# A helical minibinder against a DUF429 domain-containing protein

The target, a DUF429 domain-containing protein from Microbacteriaceae: MIDDDSAALHGQVRAWAEGSNPLAAAVELLIRSGLVYAGAPWVKTDHAWQTSAVDFDRLGYENGALSGGEQRVARIASSLGQGVPVDLREDVAGLDLEHTRLVLAAVAHAAGLGEPGTTIQTIDGVPTIVPRDALASWPNE

The starting minibinder, 73 residues long: SRGYSEEELEEMMEELLEEFRAGVRELLALGSEDPSDFALVKYKGKAAKVFNYEQIEEFEARAKAIAAEVEAQ

Structure prediction before any mutation:
């Protein structure tokens, strides 16, 4: 359970990321992985504006104090958030189960496929709009 | 970047740089401790909503020049 100070910070970075599927997915991945906290080198807050943002360059390159699994998540999030290059062979193959679930949800959300929607299928030669399940959902929803 | 001409992308870049300039000026007026550092991170995120990585790097380079100009006044 996140305390009130963490909840305010998380709300600020979610608001900052609004309007971009890949950016919002990156932020959500970081939050659920426990990587958005006061004092993190990649978390910037301005008290005059009462806003917070994530510095994805620092996240991808200044993550040495994190565990190996956390470093992989950080590099993947940096790629989703600002397009920082990532080596999926190195960073996906080493994820544990819980991080893998989060990364799959993040990729689906980045693609606009994280929620149920519609798609077009050809049924008996006729293009037909049909329901589509979310490709992957955030855990514990 | 999807579906935008080169001219449209430059117009969007110029608009974002002017928003950044205004943001740095506002933070200075409010007494922010490190206005250009935070504004860079914030507006790189806004750039990421419409631009690819190379374009975000271009934004950052041009924004740093603006910040130096504004803070030198």
């Amino acid at each position: 359970m996140i305390d009130d100070d963490s909840a305010a910070l998380h709300g600020q970075v979610r608001a900052w990321a609004e309007g971009s599927n890949p950016l919002a997915a990156a932020v959500e991945l970081l939050i659920r992985s426990g990587l958005v906290y006061a004092g993190a080198p990649w978390v910037k807050t301005d008290h005059a504006w009462q806003t917070s943002a994530v510095d994805f360059d620092r996240l991808g390159y200044e993550n040495g104090a994190l565990s190996g699994g956390e470093q992989r998540v950080a590099r993947i999030a940096s790629s989703l958030g600002q397009g920082v290059p990532v080596d999926l062979r190195e960073d996906v193959a080493g994820l544990d189960l819980e991080h893998t679930r989060l990364v799959l949800a993040a990729v689906a959300h980045a693609a606009g496929l994280g929620e149920p929607g519609t798609t077009i299928q050809t049924i008996d030669g006729v293009p037909t709009i049909v329901p589509r399940d979310a490709l992957a959902s955030w855990p514990n929803e | 970047s999807r579906g935008y001409s080169e001219e449209e992308l430059e117009e969007m870049m110029e608009e974002l740089l002017e928003e950044f300039r205004a943001g740095v000026r506002e933070l200075l007026a409010l007494g922010s401790e490190d206005p250009s550092d935070f504004a860079l991170v914030k507006y790189k995120g806004k750039a990421a909503k419409v631009f690819n990585y190379e374009q975000i790097e271009e934004f950052e380079a041009r924004a740093k020049a603006i910040a130096a100009e504004v803070e030198a006044q």

The site centred on the target's strands around Lys44 and Thr51, joined by a loop carrying Ala48 and Trp49. The binder's first helix met that loop, while its second crossed the strands and reached target Trp16, Ser20 and Leu23. The third helix lay against target Gln82 to Pro85, near the target's acidic Asp57.

All structures and outcomes here were computed, not measured at the bench. Each variant was made from the best design so far and compared with it, and substitutions were carried forward only where stated.

## The second helix and the target's tryptophans

The variant p.Lys42Phe/p.Glu54Ala ranked far better than the start. In the binder's second helix, Lys42 had rested against target Trp49 and made a backbone hydrogen bond to target Trp16. Phe42 preserved both interactions and added packing against target Trp16 and Thr51, plausibly because a ring suits this aromatic surface better than a flexible, charged chain. Binder position 54 made no lasting contact before or after, so Phe42 was the likelier contributor, though it was not isolated. Both substitutions were carried forward.

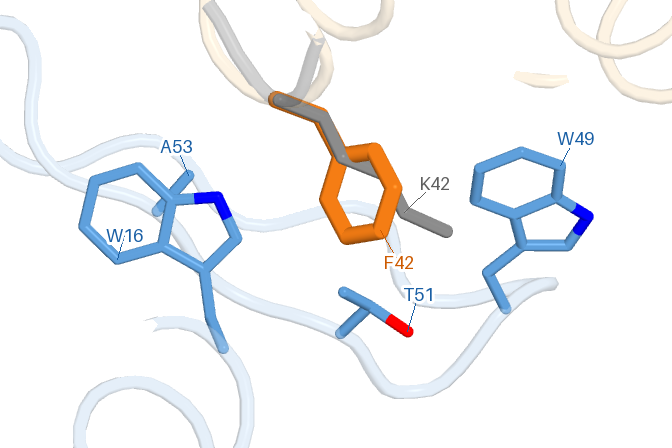
The p.Lys42Phe substitution, with the old side chain in gray, the new in orange, and target Trp16, Trp49, Thr51 and Ala53 in blue. Here and below, any dashes link polar atoms that lie close in one sampled model; the text goes by what most predictions agree on, which may be fewer bonds.

Next, p.Asp37Ala/p.Phe38Met was predicted to destabilize the complex greatly. Binder Asp37 had formed a salt bridge with target Lys44, while neighbouring Phe38 had spread across target Lys44 to Asp46, Trp49, Thr51 and Ser52. Alanine lacks the charge and methionine the flat ring, but the variant could not be placed reliably, leaving either loss a possible cause.

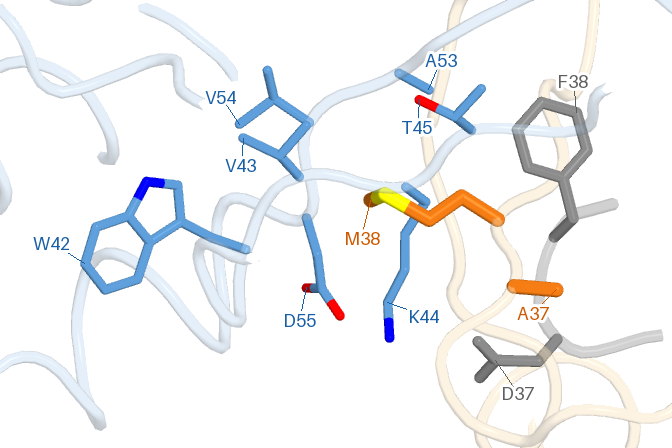
The p.Asp37Ala/p.Phe38Met substitutions, overlaid on the earlier pose beside target Lys44, Thr45 and Ala53.

## The flanking helices and the aromatic contacts

With p.Glu26Arg/p.Tyr53Phe, the design ranked far worse and had no dependable docking arrangement. Glu26, in the binder's first helix, had hydrogen-bonded to target Trp49 and packed against it; Tyr53, in the third, had covered target Gly83, Val84 and Pro85. Reversing a charge is chemically more drastic than removing a hydroxyl, but the two effects could not be separated.

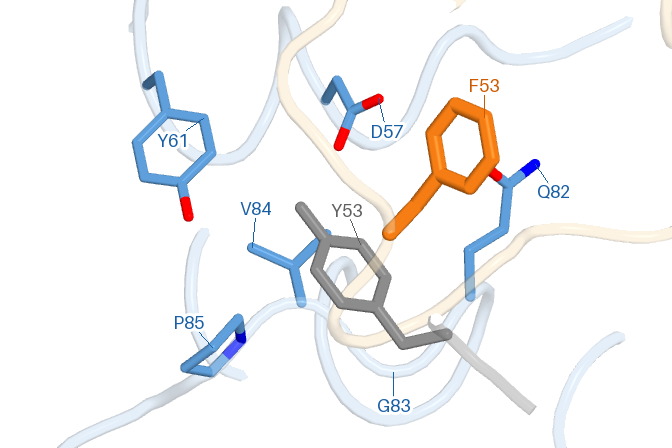
The p.Tyr53Phe substitution, superposed on the earlier pose near target Asp57 and Gly83 to Pro85.

The pair p.Phe42Ile/p.Tyr53His was computed to be highly unfavorable. Binder Ile42 retained its contacts with target Trp16 but no longer reached Trp49 or Thr51. Binder His53 hydrogen-bonded to the backbone of target Gln82 while letting go of Pro85, and binder Phe38 and Lys49 also lost some packing. The new bond apparently could not make up for the reduced coverage.

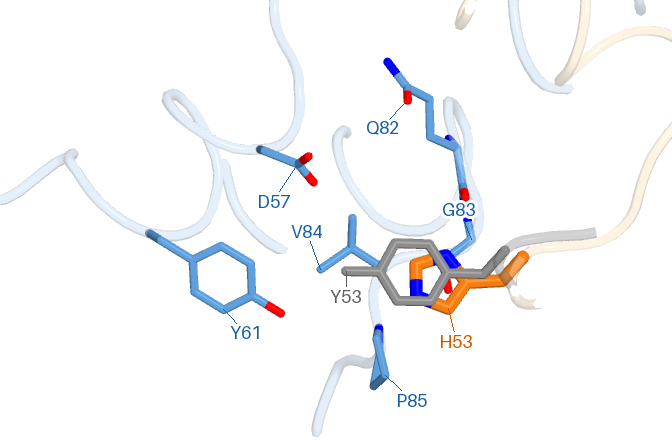
The p.Tyr53His substitution beside target Gln82, Gly83, Val84 and Pro85.

A much worse ranking followed p.Glu26Asn/p.Phe42Leu. Both original binder residues had touched target Trp49. Asparagine is shorter than glutamate and neutral, and leucine is hydrophobic without offering an aromatic face. The fit around that tryptophan may have suffered, although the modelled placement was too uncertain to show it.

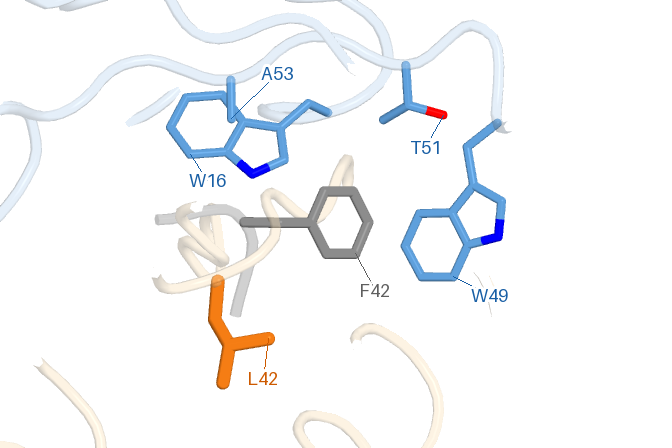
The p.Phe42Leu substitution, laid onto the earlier pose among target Trp16, Trp49 and Thr51.

The variant p.Leu27Trp/p.Phe38His was predicted to be strongly destabilizing, and no convincing pose emerged. Binder Leu27 and Phe38 had both leaned on target Trp49, from the first and second helices respectively. A bulky indole might have crowded that loop, or the smaller, more polar histidine might have covered the adjoining strands poorly.

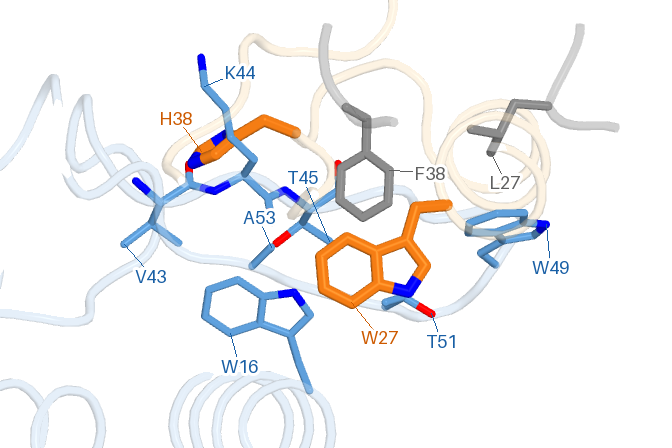
The p.Leu27Trp/p.Phe38His substitutions, overlaid on the earlier pose with target Lys44, Trp49 and Thr51.

## The strands and their acidic edge

Introducing p.Asp37Pro/p.Val41Glu was computed to be very unfavorable. Binder Pro37 gave up the salt bridge to target Lys44. Binder Val41 had sat against target Lys44, Ala53, Val54 and Asp55, whereas Glu41 left Ala53 and Val54 uncovered and brought its carboxylate close to Asp55. Charge repulsion probably compounded the lost packing and ion pair.

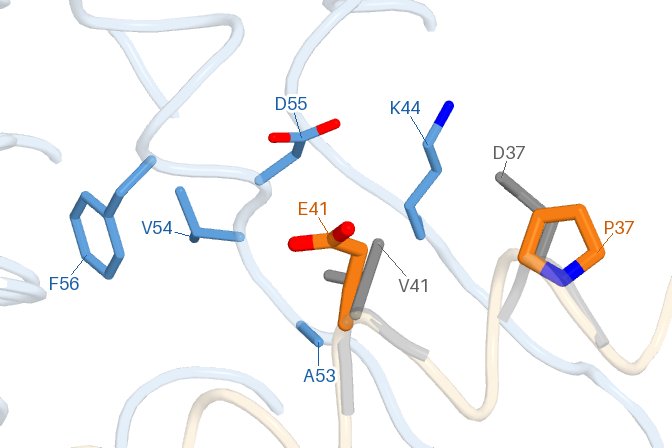
The p.Asp37Pro/p.Val41Glu substitutions facing target Lys44, Ala53, Val54 and Asp55.

The design carrying p.Lys46Gln/p.Glu60Asp ranked far worse, with no trustworthy placement. Binder Lys46 had made no persistent contact, and Glu60, in the third helix, had sat near the like charge of target Asp57. Aspartate kept that charge on a shorter side chain. The earlier contacts did not explain so large a drop.

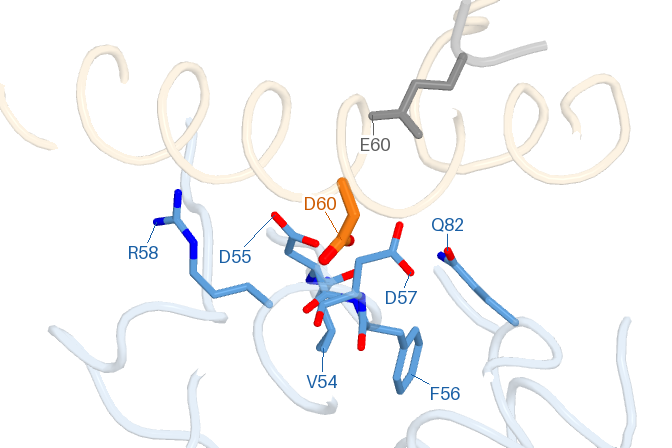
The p.Glu60Asp substitution, superposed on the earlier pose near target Asp55, Asp57 and Arg58.

## Around the target's Trp49 and Gly83 loops

The substitutions p.Phe42Tyr/p.Tyr43Trp left the ranking essentially unchanged and were not kept. Binder Tyr42 maintained the contacts with target Trp16 and Thr51 but lost Trp49. Binder Trp43 packed against that tryptophan, which Tyr43 had only grazed, while binder Leu30 parted from target Ala48. Gains and losses may have cancelled, and another aromatic ring seemed acceptable at position 42, at least in this pairing.

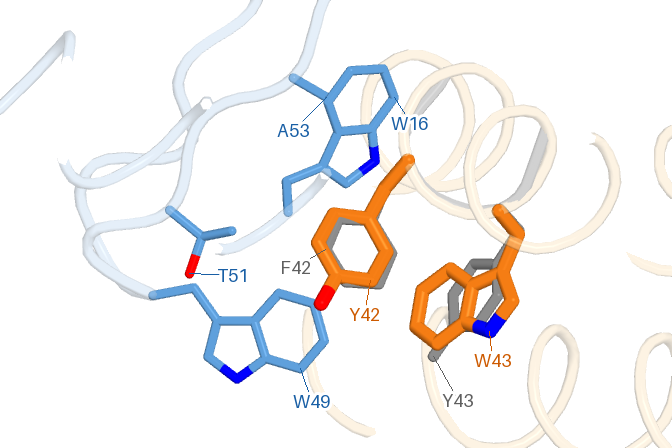
The p.Phe42Tyr/p.Tyr43Trp substitutions beside target Trp16, Trp49 and Thr51.

For p.Phe38Glu/p.Tyr53Trp, the prediction was a large destabilization, without a well-defined pose. Glutamate put a charge where binder Phe38 had packed beside target Asp46, inviting both repulsion and a cost for shedding water. Tryptophan may also have been too large for the place binder Tyr53 had occupied on target Gly83 to Pro85.

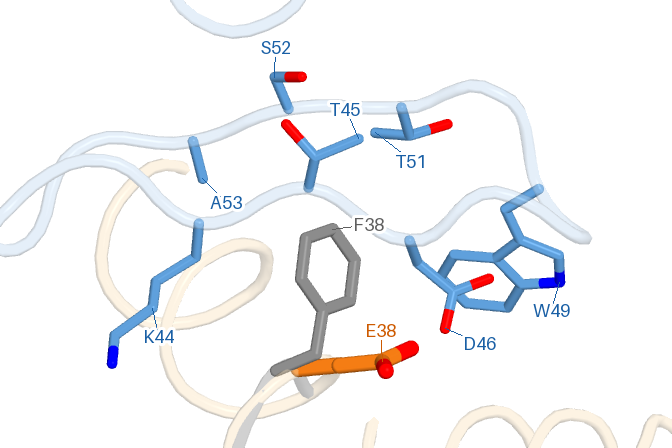
The p.Phe38Glu substitution, laid onto the earlier pose against target Lys44, Asp46, Trp49 and Thr51.

The variant p.Leu30Phe/p.Ala48Asn ranked much worse. Binder Phe30 kept the leucine's contact with target Ala48 and added Trp49. In the second helix, where binder Ala48 had only brushed the target, Asn48 hydrogen-bonded to the backbone of target Gly81 and packed against Gln82. However, binder Phe38 lost target Ser52, and binder Lys49 lost target Ala17. The larger side chains may have shifted the second helix, but the contacts gave no clear explanation.

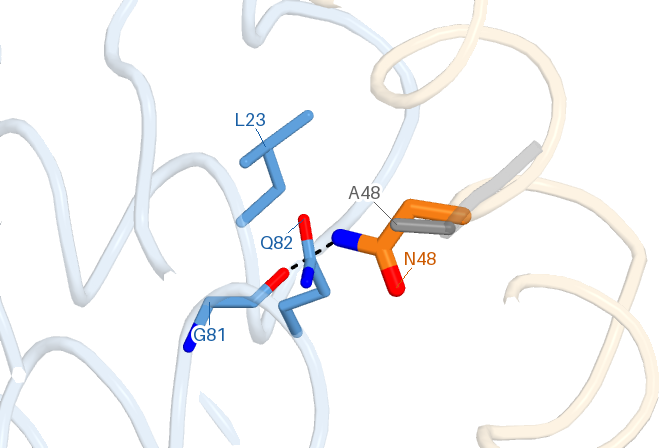
The p.Ala48Asn substitution near target Leu23, Gly81 and Gln82.

Combining p.Phe42Val/p.Tyr53Arg was computed to be strongly unfavorable and left the binder's position uncertain. Valine was probably too short to span target Trp16, Trp49 and Thr51 as binder Phe42 had. Arginine, meanwhile, replaced the ring lying on target Gly83 to Pro85 with a flexible, charged chain, so separate packing patches were altered at once.

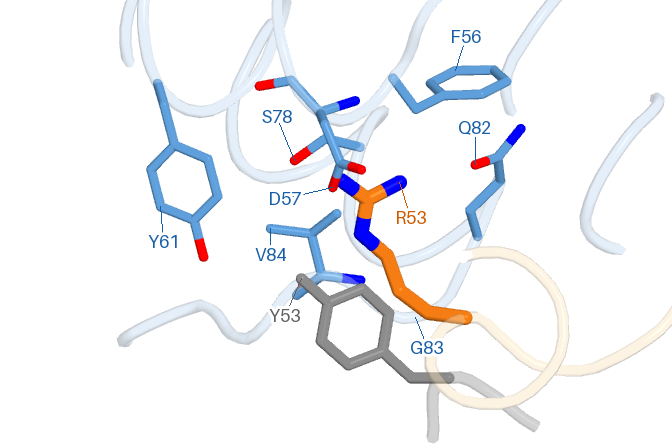
The p.Tyr53Arg substitution, overlaid on the earlier pose near target Asp57, Tyr61, Gly83 and Val84.

## The target's backbone from Trp16 to Ser20

The pair p.Glu26Asp/p.Lys49Glu was predicted to destabilize the complex severely, and its new contacts could not be assigned. Lys49, in the binder's second helix, had hydrogen-bonded to the backbone of target Trp16 and Glu18 while lying along Ala17, Ser20 and Leu23. A carboxylate cannot donate hydrogen bonds to backbone carbonyls, and the shorter binder Asp26 may have struggled to reach target Trp49.

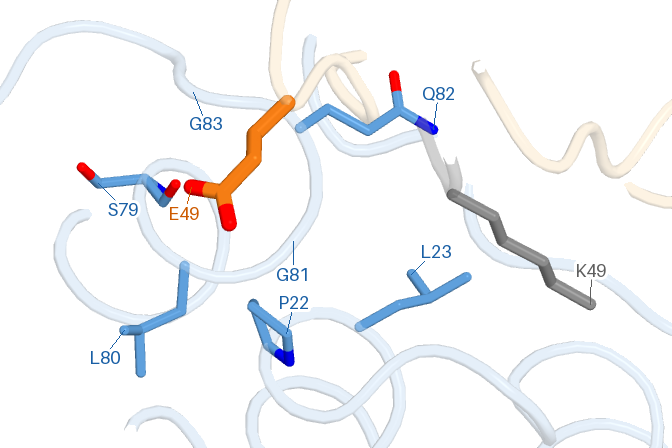
The p.Lys49Glu substitution, superposed on the earlier pose with target Pro22, Leu23 and Ser79 to Gly83.

With p.Lys49Asn/p.Tyr53Thr, the design ranked worse. Binder Asn49 exchanged the lysine's backbone hydrogen bonds for one to target Ser20, and binder Thr53 only skimmed target Gln82 and Gly83. Binder Leu30 and Ile56 also lost packing. Binder Lys46 gained a hydrogen bond to the backbone of target Trp16, which perhaps cushioned the decline.

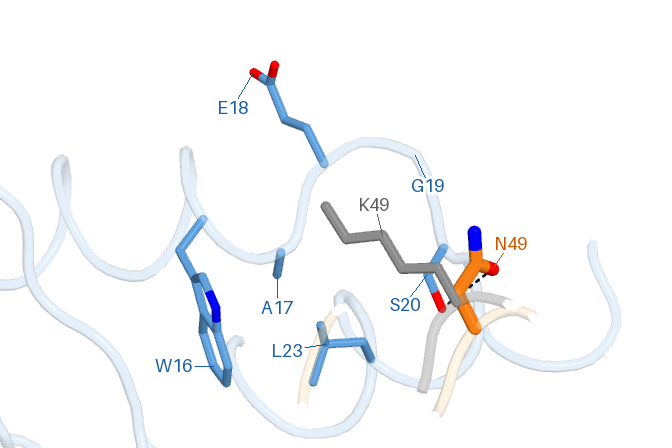
The p.Lys49Asn substitution beside target Trp16, Glu18, Ser20 and Leu23.

## Polar contacts around the rim

The variant p.Ser32Thr/p.Phe38Ser was computed to be highly unfavorable, yielding no reliable model of the complex. Ser32, in the binder loop after the first helix, had hydrogen-bonded to target Asp46, and threonine retained a hydroxyl. Removing the binder's Phe38 ring from the strands therefore seemed the greater disruption, although the added methyl could also have mattered.

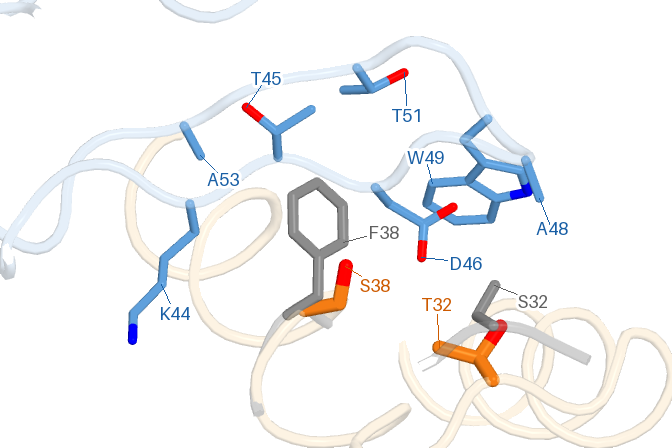
The p.Ser32Thr/p.Phe38Ser substitutions, laid onto the earlier pose by target Asp46, Trp49 and Thr51.

The substitutions p.Lys46Glu/p.Glu57Arg were predicted to stabilize the complex. Neither binder position had held a steady contact. Now Arg57, in the binder's third helix, formed a salt bridge with target Asp57, while binder Glu46 lightly touched target Trp16. Binder Tyr43 gained packing on target Trp49, although binder Phe38 and Lys49 lost target Ser52 and Ala17, respectively. The new ion pair was the most plausible reason for the gain, but was not tested alone. Both substitutions entered the best design so far.

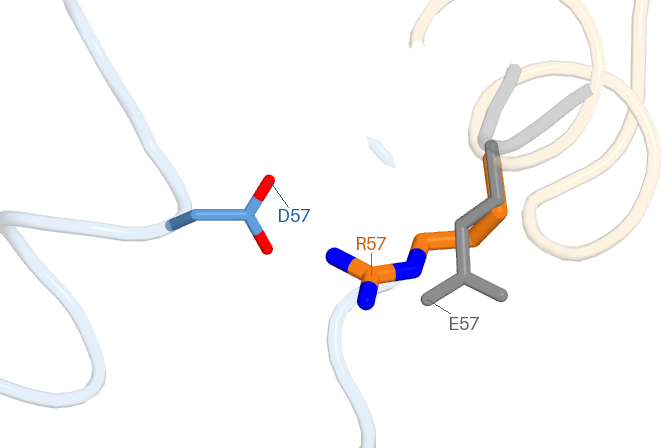
The binder's p.Glu57Arg substitution opposite target Asp57.

On that background, p.Glu26Asp/p.Lys49Arg ranked far worse. Binder Asp26 lost the hydrogen bond to target Trp49 and scarcely reached it. Binder Arg49 still bonded to the backbone of target Glu18 but lost Trp16 and Leu23, and packing by binder Leu30, Val41 and Phe42 thinned. Both charges were conserved, suggesting that length and shape mattered at one or both positions.

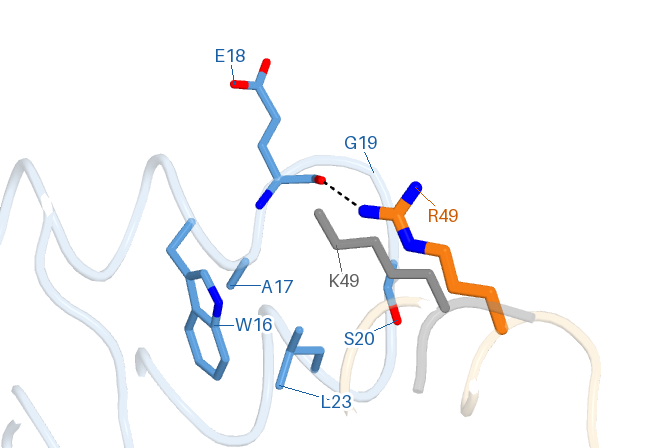
The p.Lys49Arg substitution alongside target Trp16, Glu18, Ser20 and Leu23.

The variant p.Lys44Glu/p.Tyr53Gln was computed to be unfavorable. Lys44, in the binder's second helix, had formed a salt bridge with target Asp57, and glutamate set a like charge there instead. Binder Tyr53 had by then acquired a hydrogen bond to the same aspartate; Gln53 lost it, along with target Val84 and Pro85, retaining only Gly83. Repulsion and reduced packing could each have contributed.

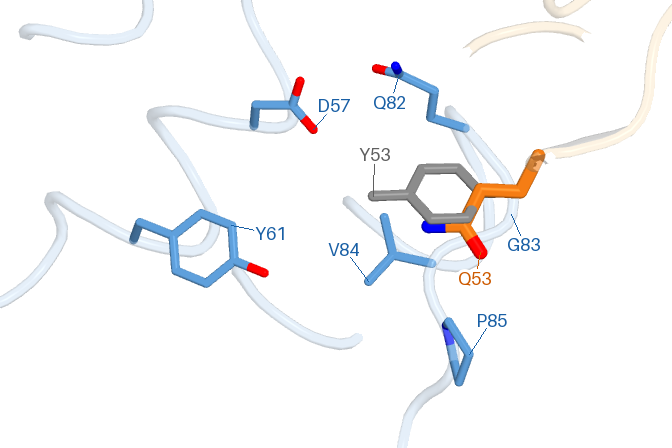
The p.Tyr53Gln substitution near target Asp57, Gly83, Val84 and Pro85.

## The whole interface

The best design overall carried p.Lys42Phe/p.Lys46Glu/p.Glu54Ala/p.Glu57Arg. It ranked far better than the start, and its interface was predicted with confidence.

Its sequence: SRGYSEEELEEMMEELLEEFRAGVRELLALGSEDPSDFALVFYKGEAAKVFNYAQIREFEARAKAIAAEVEAQ

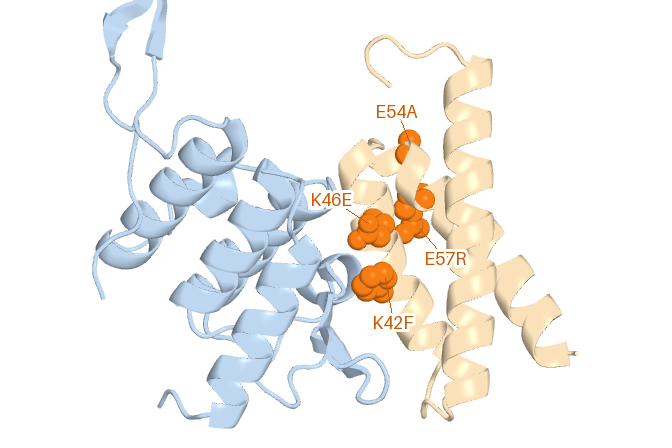
The final complex, with the target in pale blue, the binder in pale orange and the substituted side chains as orange spheres.

The predictions favored a binder with an aromatic centre on its second helix: Phe38 across the target's strands, and Phe42 against target Trp16, Trp49 and Thr51. Tyrosine was tolerated at binder position 42 alongside Trp43. Around that centre, the preferred design kept a compact, nonpolar Val41, used Glu26, Leu27, Leu30 and Tyr43 to hold the target's Trp49 loop, and laid Tyr53 over target Gly83 to Pro85. Its polar contacts included binder Lys49 bonding to the target's backbone, and positively charged binder Lys44 and Arg57 facing target Asp57.

The predictions disfavored variants with nonaromatic replacements at binder positions 38 or 42, acids at 41, 44 or 49, or extra bulk at 27, 30 or 48. Variants replacing binder Glu26, Asp37, Lys49 or Tyr53 also consistently ranked lower. Because substitutions always came in pairs, each preference for a single position remained an inference.